# Fitting a minibinder to a HypC-family chaperone

The binder covers a surface of β-strands and loops, largely hydrophobic with acidic side chains nearby, on a HypC/HybG/HupF family hydrogenase formation chaperone from the bacterial candidate phyla. All structures and binding effects here are predicted by computer, and none has been measured.

Target sequence: MDNKNSMCLAIPGKIIKLNGMEALIEYPGENRKAFLGDDVKAKLGDYVLVQMGVVIRKLTSRQAKASLQAWTKPQDNLPVTTT

Starting binder, 78 residues: MNEREFEAMLGGPVSSSDIFRFMRFVTRKIVAKGGRLSAAERRKHERQFRRARARASPKNRPLLEKMFHMIMAQVRPA

Predicted structure:
């Protein structure tokens, strides 16, 4: 994929395991490790934004839901006339 | 965190929380540039890293080094 702007928005991930300053983050279809500092007060079940392997902030449940819906929204209203 | 806040952090010992603030500062700058840094920008962040490392305790230096090298390994040339 040659999209230069693919880093504009991070998909939110859910914290499913904590081990010291590392967290396991659940995404659709995969899990990723990330560094989590005490200055981000996130716990199991919270949604976070991760950039380059670092948790950069915690999201509210409302923010996470809205962001995940934007990432998983189907293309059912897009005309694909030349299939 | 901006450049002024980064300089203020170097006025005292660099805690583990300061390490995460620094790493987020660097990460956000790199992301804002699409994951690419010029040689000059890379050298600037490397100088910032060395200054932060000098102020970090011996127990915190491995965390700072691991995180910085992980982030910089993902950076592409401008």
């Amino acid at each position: 994929m040659d999209n230069k702007n693919s880093m504009c928005l991070a998909i939110p991930g859910k914290i499913i395991k904590l081990n010291g300053m590392e967290a396991l983050i659940e995404y659709p279809g995969e899990n990723r490790k990330a560094f989590l500092g005490d200055d981000v007060k996130a716990k199991l079940g919270d949604y976070v934004l991760v950039q380059m392997g670092v948790v950069i902030r915690k999201l509210t449940s409302r923010q996470a839901k809205a962001s995940l819906q934007a990432w998983t929204k189907p293309q059912d209203n897009l005309p694909v006339t030349t299939t | 965190m901006n450049e002024r806040e980064f300089e203020a952090m170097l006025g005292g010992p660099v805690s583990s929380s300061d390490i995460f603030r620094f790493m987020r500062f660097v990460t956000r700058k790199i992301v804002a540039k699409g994951g690419r840094l010029s040689a000059a920008e890379r050298r600037k962040h490397e100088r910032q890293f060395r200054r932060a490392r000098a102020r970090a305790s011996p127990k915190n230096r491995p965390l700072l080094e691991k995180m910085f090298h992980m982030i910089m390994a993902q950076v592409r040339p401008a």

Helices 2 and 4 of the binder form the interface. Each design is compared with the reference, meaning the best design so far, initially the starting binder. All edits are to the binder.

## 1. M70W

Q: Binder M70, in helix 4, lies against target F35 and G53. How is the M70W variant predicted to bind compared with the reference?

A: Much more weakly. W70 keeps F35 but loses G53. A flexible methionine can settle close to a glycine's exposed backbone, where a rigid indole probably cannot fit.

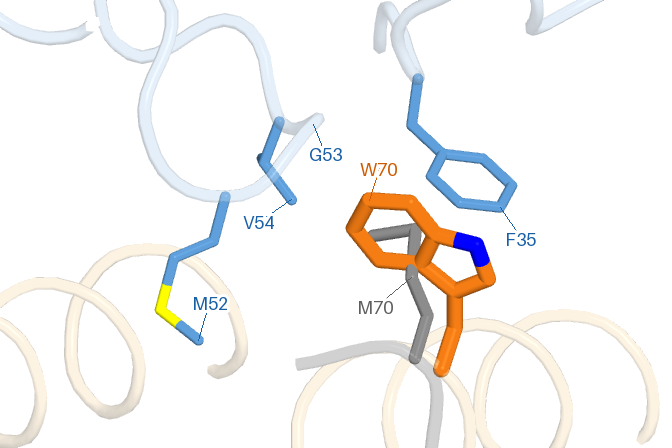
M70W beside target F35, M52, G53 and V54, with the old side chain gray, the new one orange and target residues blue. Dashes in these pictures mark polar contacts in a single prediction; the description keeps to bonds found in a majority of the models.

## 2. F20Y

Q: Binder F20, in helix 2, nestles among target M21, F35, L36 and G37. Would you expect F20Y to help engagement?

A: No, it should hinder it. Y20 keeps the same partners, while binder R21 gains a salt bridge to target D39 and binder R28 a hydrogen bond to the target's I56 backbone. These contacts do not explain the decline, though partly burying a hydroxyl may be costly.

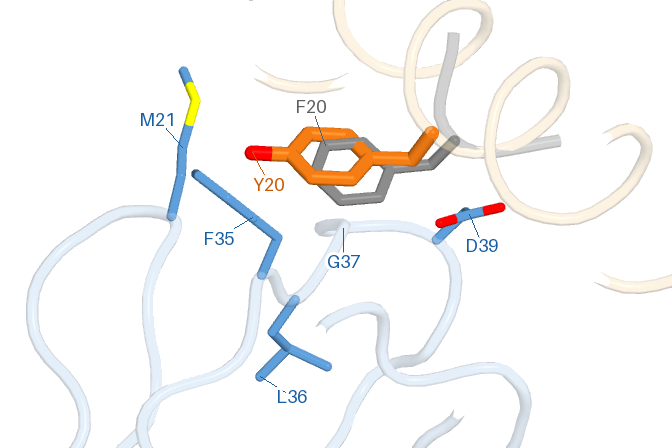
F20Y with target M21, F35, L36, G37 and D39.

## 3. I71L

Q: Binder I71, in helix 4, touches target M52 and V54. Does I71L leave the target more firmly bound in the model?

A: No, less firmly. L71 retains only M52, and binder M67 also loses V54. Moving the side chain's branch point seems to loosen the packing around that valine.

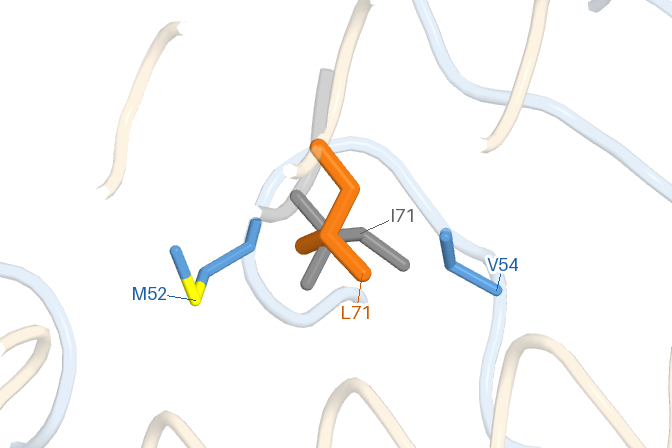
I71L with target M52 and V54.

## 4. V31Y

Q: Binder V31, in helix 2, rests on target M52. Is V31Y predicted to be deleterious to binding?

A: Yes. Y31 leaves M52 for target C8 and Q51. The ring is probably too long for the valine's place, and its new partners apparently do not compensate.

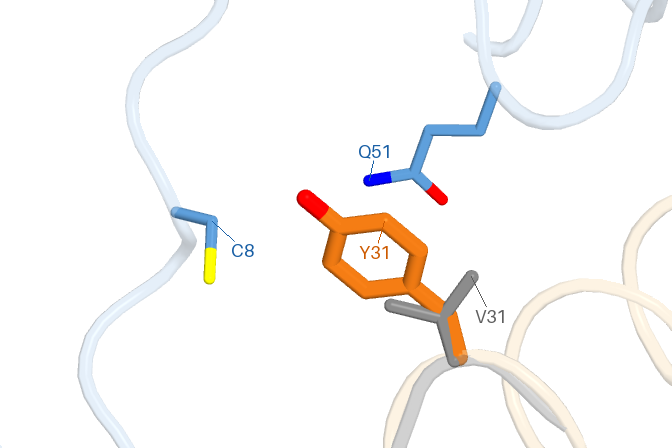
V31Y with target C8 and Q51, the old binder overlaid on the new pose.

## 5. T27I

Q: Binder T27, in helix 2, meets target Q51 and M52. Is predicted binding preserved, improved or reduced following T27I?

A: Improved, and this design becomes the reference. I27 keeps both partners and reaches target V54, which binder I71 gives up. Isoleucine retains threonine's β-branch but swaps the hydroxyl for a longer, nonpolar arm, which likely suits this greasy patch.

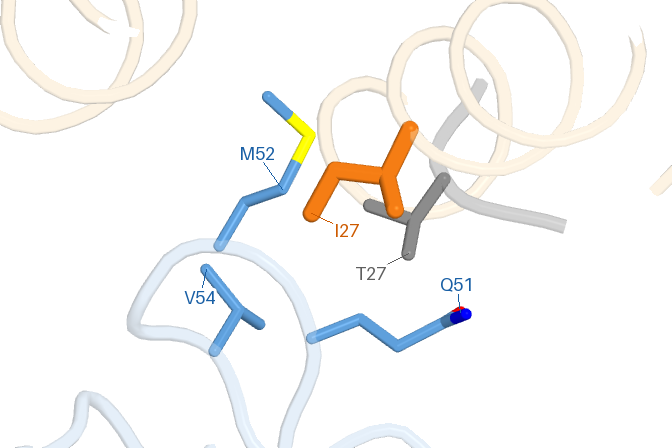
T27I with target Q51, M52 and V54.

## 6. F20L

Q: The ring of binder F20 spans target M21, F35, L36 and G37. How should the F20L variant bind compared with the reference?

A: It is predicted to bind far more weakly. L20 holds M21 and G37 but loses F35 and L36, although binder L63 picks up M21. Hydrophobicity alone seems insufficient without the ring's reach and flat face.

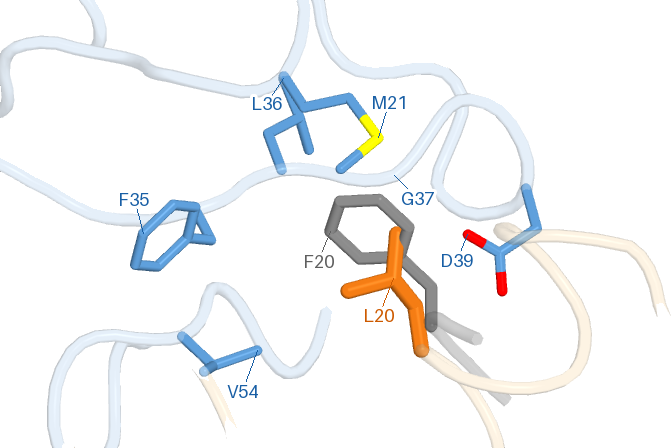
F20L with target M21, F35, L36, G37, D39 and V54.

## 7. M67F

Q: Binder M67, in helix 4, bridges target F35 and V54. Would you expect M67F to help engagement?

A: No, it should hinder it. F67 keeps F35 but trades V54 for target M21. Binder L63 shifts from F35 to M21, binder S16 loses M21, and binder I27 loses target Q51. The stiff ring appears to disturb its neighbours' fit.

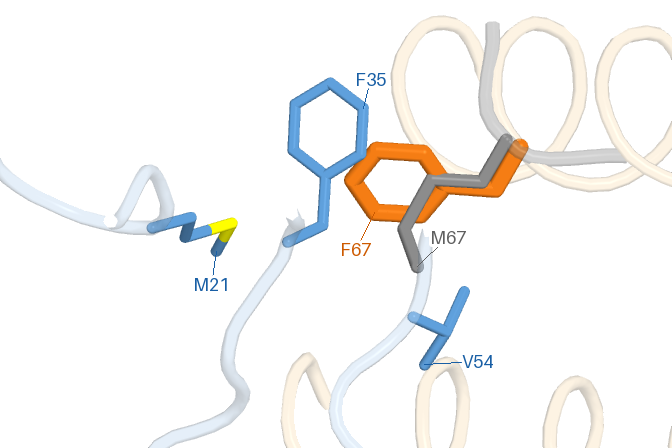
M67F with target M21, F35 and V54.

## 8. R21Y

Q: Binder R21, in helix 2, only grazes target D39. Is the target predicted to be held more firmly after R21Y?

A: No, about as firmly, so the reference stays. Y21 is just as marginal a partner for D39, suggesting that this arginine's charge contributes little.

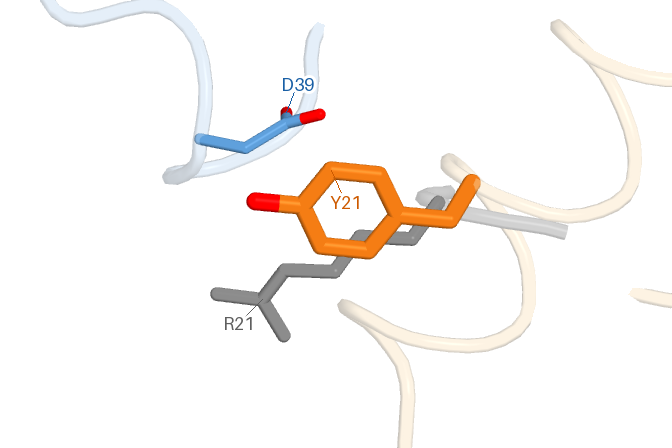
R21Y with target D39.

## 9. I27M/L63K/Q74E

Q: Binder I27 touches target Q51, M52 and V54. In helix 4, binder L63 touches target F35, and binder Q74 lies against M52 and hydrogen-bonds to its backbone. Is I27M/L63K/Q74E expected to be deleterious to binding?

A: Yes, severely, and the model cannot place the binder with confidence. Charges beside hydrophobic residues may be costly, and glutamate lacks glutamine's amide donor, but no single edit can be blamed.

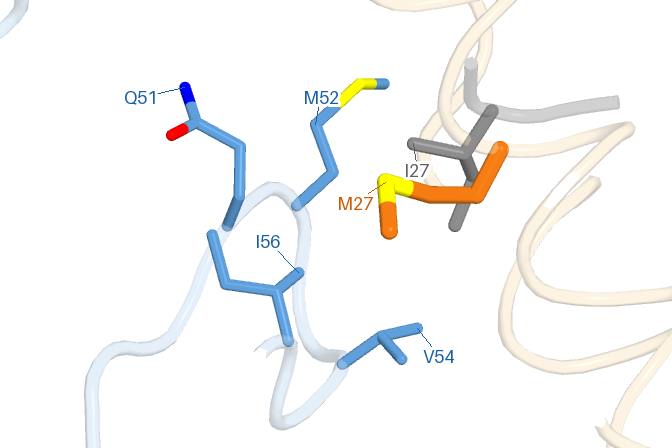
I27M with target Q51, M52, V54 and I56.

## 10. L63Y/M67T/M70I

Q: Binder L63, M67 and M70 all contact target F35, with M67 also reaching V54 and M70 reaching G53. Is predicted binding preserved, improved or reduced following L63Y/M67T/M70I?

A: Greatly reduced. All still touch F35, Y63 adds target G37 and T67 keeps V54, but I70 loses G53. That loss echoes M70W, though the edits' effects cannot be separated.

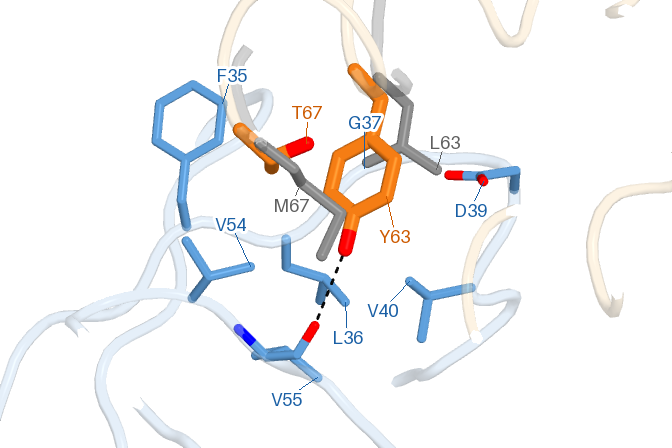
L63Y and M67T with target F35, L36, G37, D39, V40, V54 and V55, the old binder overlaid on the new pose.

## 11. S16M/F20M/R24H

Q: In helix 2, binder S16 touches target M21, binder F20 covers target M21, F35, L36 and G37, and binder R24 forms a salt bridge with target D39. How is the S16M/F20M/R24H variant predicted to bind?

A: More weakly than the reference. M16 keeps M21, M20 touches only G37 and D39, and H24 meets target I56 with no salt bridge. Binder L63 gains M21, while binder M67 loses target V54. Losing the ring, the charge pair or both could be responsible.

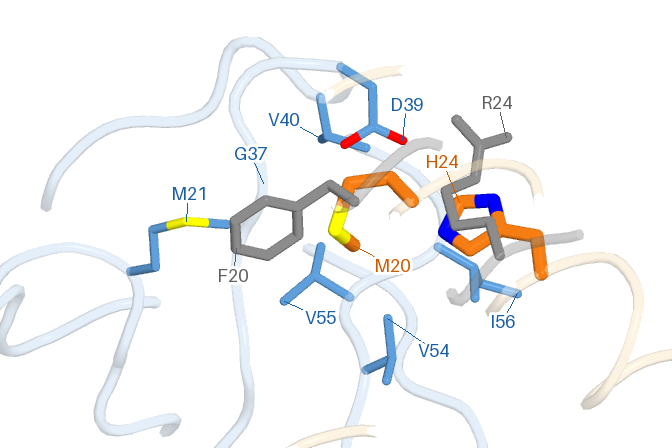
F20M and R24H with target M21, G37, D39, V40, V54, V55 and I56.

## 12. S16K/F20L/I30E

Q: Binder S16 and F20 share target M21, with F20 extending to F35, L36 and G37. Binder I30, in helix 2, leans on target M52. Would you expect S16K/F20L/I30E to help engagement?

A: No, it should hinder it badly, and no reliable bound arrangement emerges. F20L alone is very damaging in the model, so it may suffice. A carboxylate beside M52 could add to the cost.

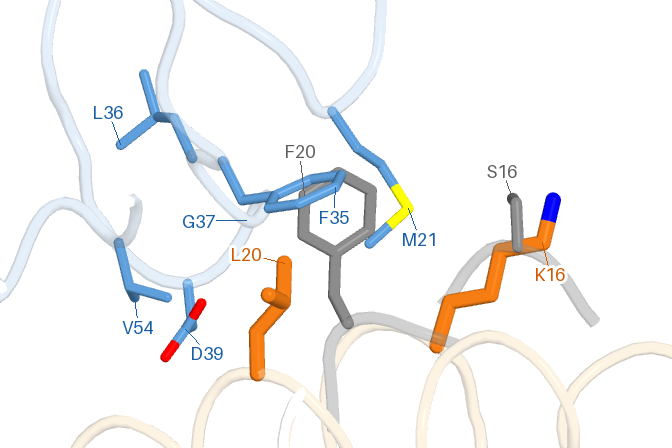
F20L and S16K with target M21, F35, L36, G37, D39 and V54.

## 13. F20V/R21S/R24H

Q: Binder F20 sits among target M21, F35, L36 and G37, while binder R21 skims target D39 and binder R24 pairs with it. Does F20V/R21S/R24H leave the target more firmly bound in the model?

A: No, far less firmly, and the binder's position becomes uncertain. Valine is probably too short to replace the ring, and both arginines near D39 are gone. Their separate contributions are unknown.

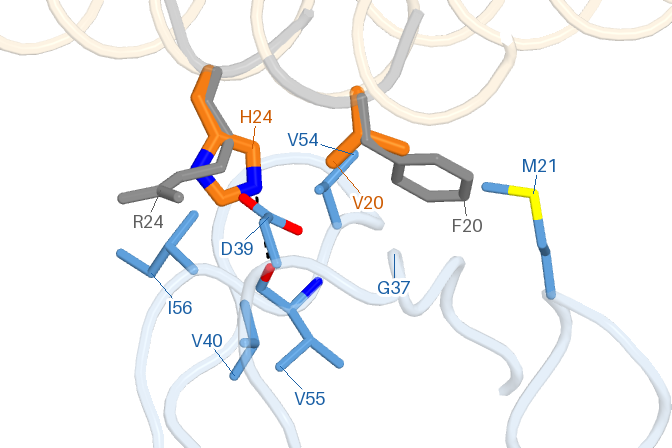
F20V and R24H with target M21, G37, D39, V40, V54, V55 and I56.

## 14. F20Y

Q: With I27 now in the binder, F20 still contacts target M21, F35, L36 and G37. Is F20Y predicted to be deleterious in this setting?

A: Yes. Y20 keeps F35, L36 and G37, but both it and binder S16 lose M21. Since tyrosine fares worse in both backgrounds, the site probably prefers a ring without a hydroxyl.

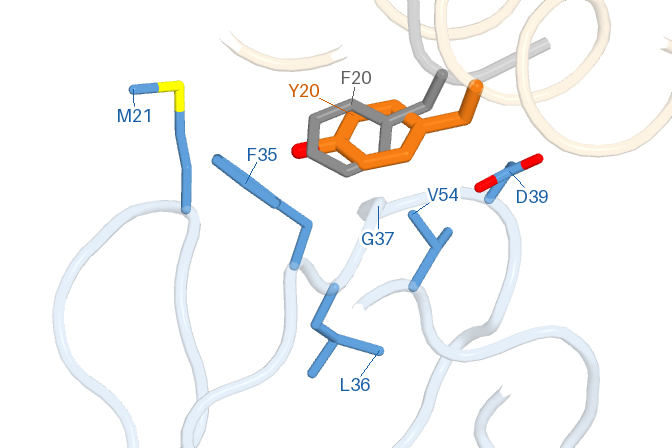
F20Y with target M21, F35, L36, G37, D39 and V54.

## 15. I27L

Q: Binder I27 contacts target Q51, M52 and V54. Is predicted binding preserved, improved or reduced following I27L?

A: Reduced. L27 loses V54, and a new hydrogen bond from binder R24 to the target's I56 backbone does not make up the difference. Neither threonine nor leucine reaches V54 from here, so isoleucine's shape probably matters along with its hydrophobicity.

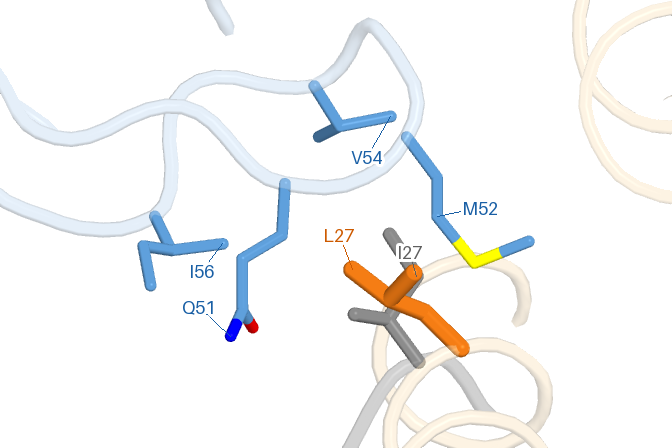
I27L with target Q51, M52, V54 and I56.

## 16. S16I

Q: Binder S16 sits against target M21. How is the S16I variant predicted to bind compared with the reference?

A: About equally well, and the reference is unchanged. I16 also touches M21. This position is probably too peripheral for extra hydrophobic bulk to matter.

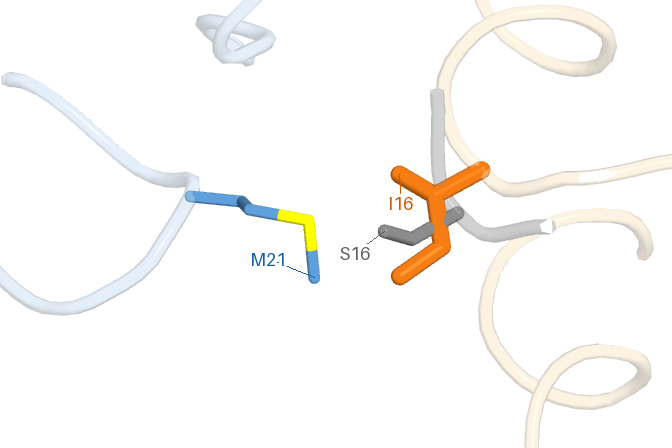
S16I with target M21.

## 17. R21A/I27L/Q74N

Q: Binder R21 brushes target D39, binder I27 contacts target Q51, M52 and V54, and binder Q74 hydrogen-bonds to the M52 backbone. Would you expect R21A/I27L/Q74N to help engagement?

A: No, it should hinder it greatly, and the model finds no dependable placement. I27L alone costs less, so the other edits probably contribute. Asparagine may be too short to reach the backbone, but that edit is not tested alone.

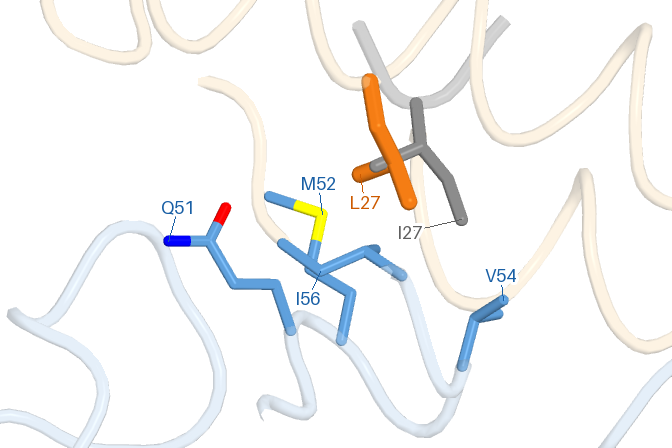
I27L with target Q51, M52, V54 and I56.

## 18. M23I/K29L/A52V

Q: Binder M23 and K29, in helix 2, and binder A52, in helix 3, make no lasting contact with the target. Is the target predicted to be held more firmly after M23I/K29L/A52V?

A: Yes, and this design becomes the reference. I23 now touches target V54, while binder L29 and V52 still make no steady contact. Binder S17 gains target D39, binder S16 loses target M21, and binder M67 loses V54. The I23 contact is a plausible cause, but the other edits could act through the binder's own fold, so none can take sole credit.

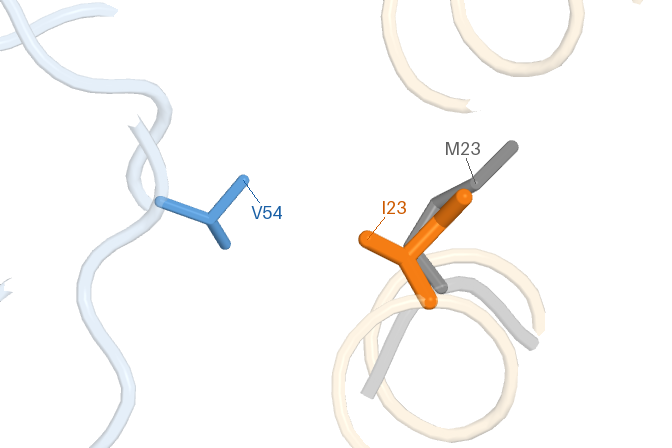
M23I with target V54.

## What this target wants

The best design overall carries M23I/T27I/K29L/A52V. It has a confidently modelled interface and is predicted to bind far better than the starting binder.

Final binder: MNEREFEAMLGGPVSSSDIFRFIRFVIRLIVAKGGRLSAAERRKHERQFRRVRARASPKNRPLLEKMFHMIMAQVRPA

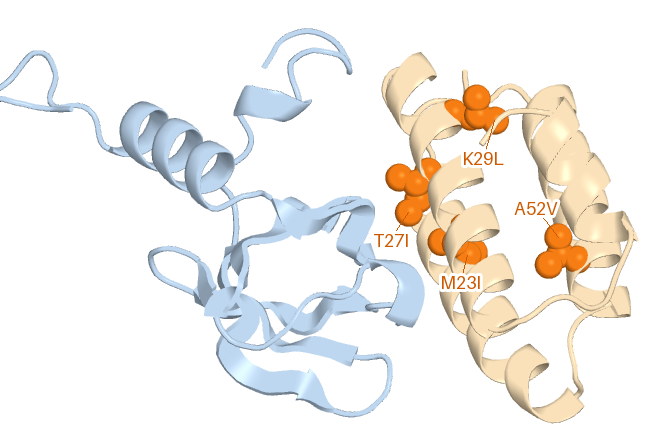
The final complex, with the target pale blue, the binder pale orange and side chains that differ from the start as orange spheres.

The predictions favor closely fitted nonpolar side chains over two target patches. Around target F35, they favor phenylalanine at binder position 20, which also covers M21, L36 and G37, and flexible methionines at 67 and 70, the latter reaching G53. Binder L63 and K66 complete this cover.

Around target M52 and V54, they favor isoleucine at binder positions 27 and 71, and valine over tyrosine at 31. Binder I23 and I30 also line this patch, though neither is tested alone. The same caution applies to keeping binder R24 for its salt bridge to target D39 and binder Q74 for its hydrogen bond to the M52 backbone. Binder positions 16 and 21 look more tolerant.

The predictions argue against shrinking binder F20 or adding a hydroxyl to it, placing aromatic rings at 31, 67 or 70, and exchanging isoleucine for leucine at 27 or 71. Charges at 30, 63 or 74 also look risky, though that evidence comes only from combined edits.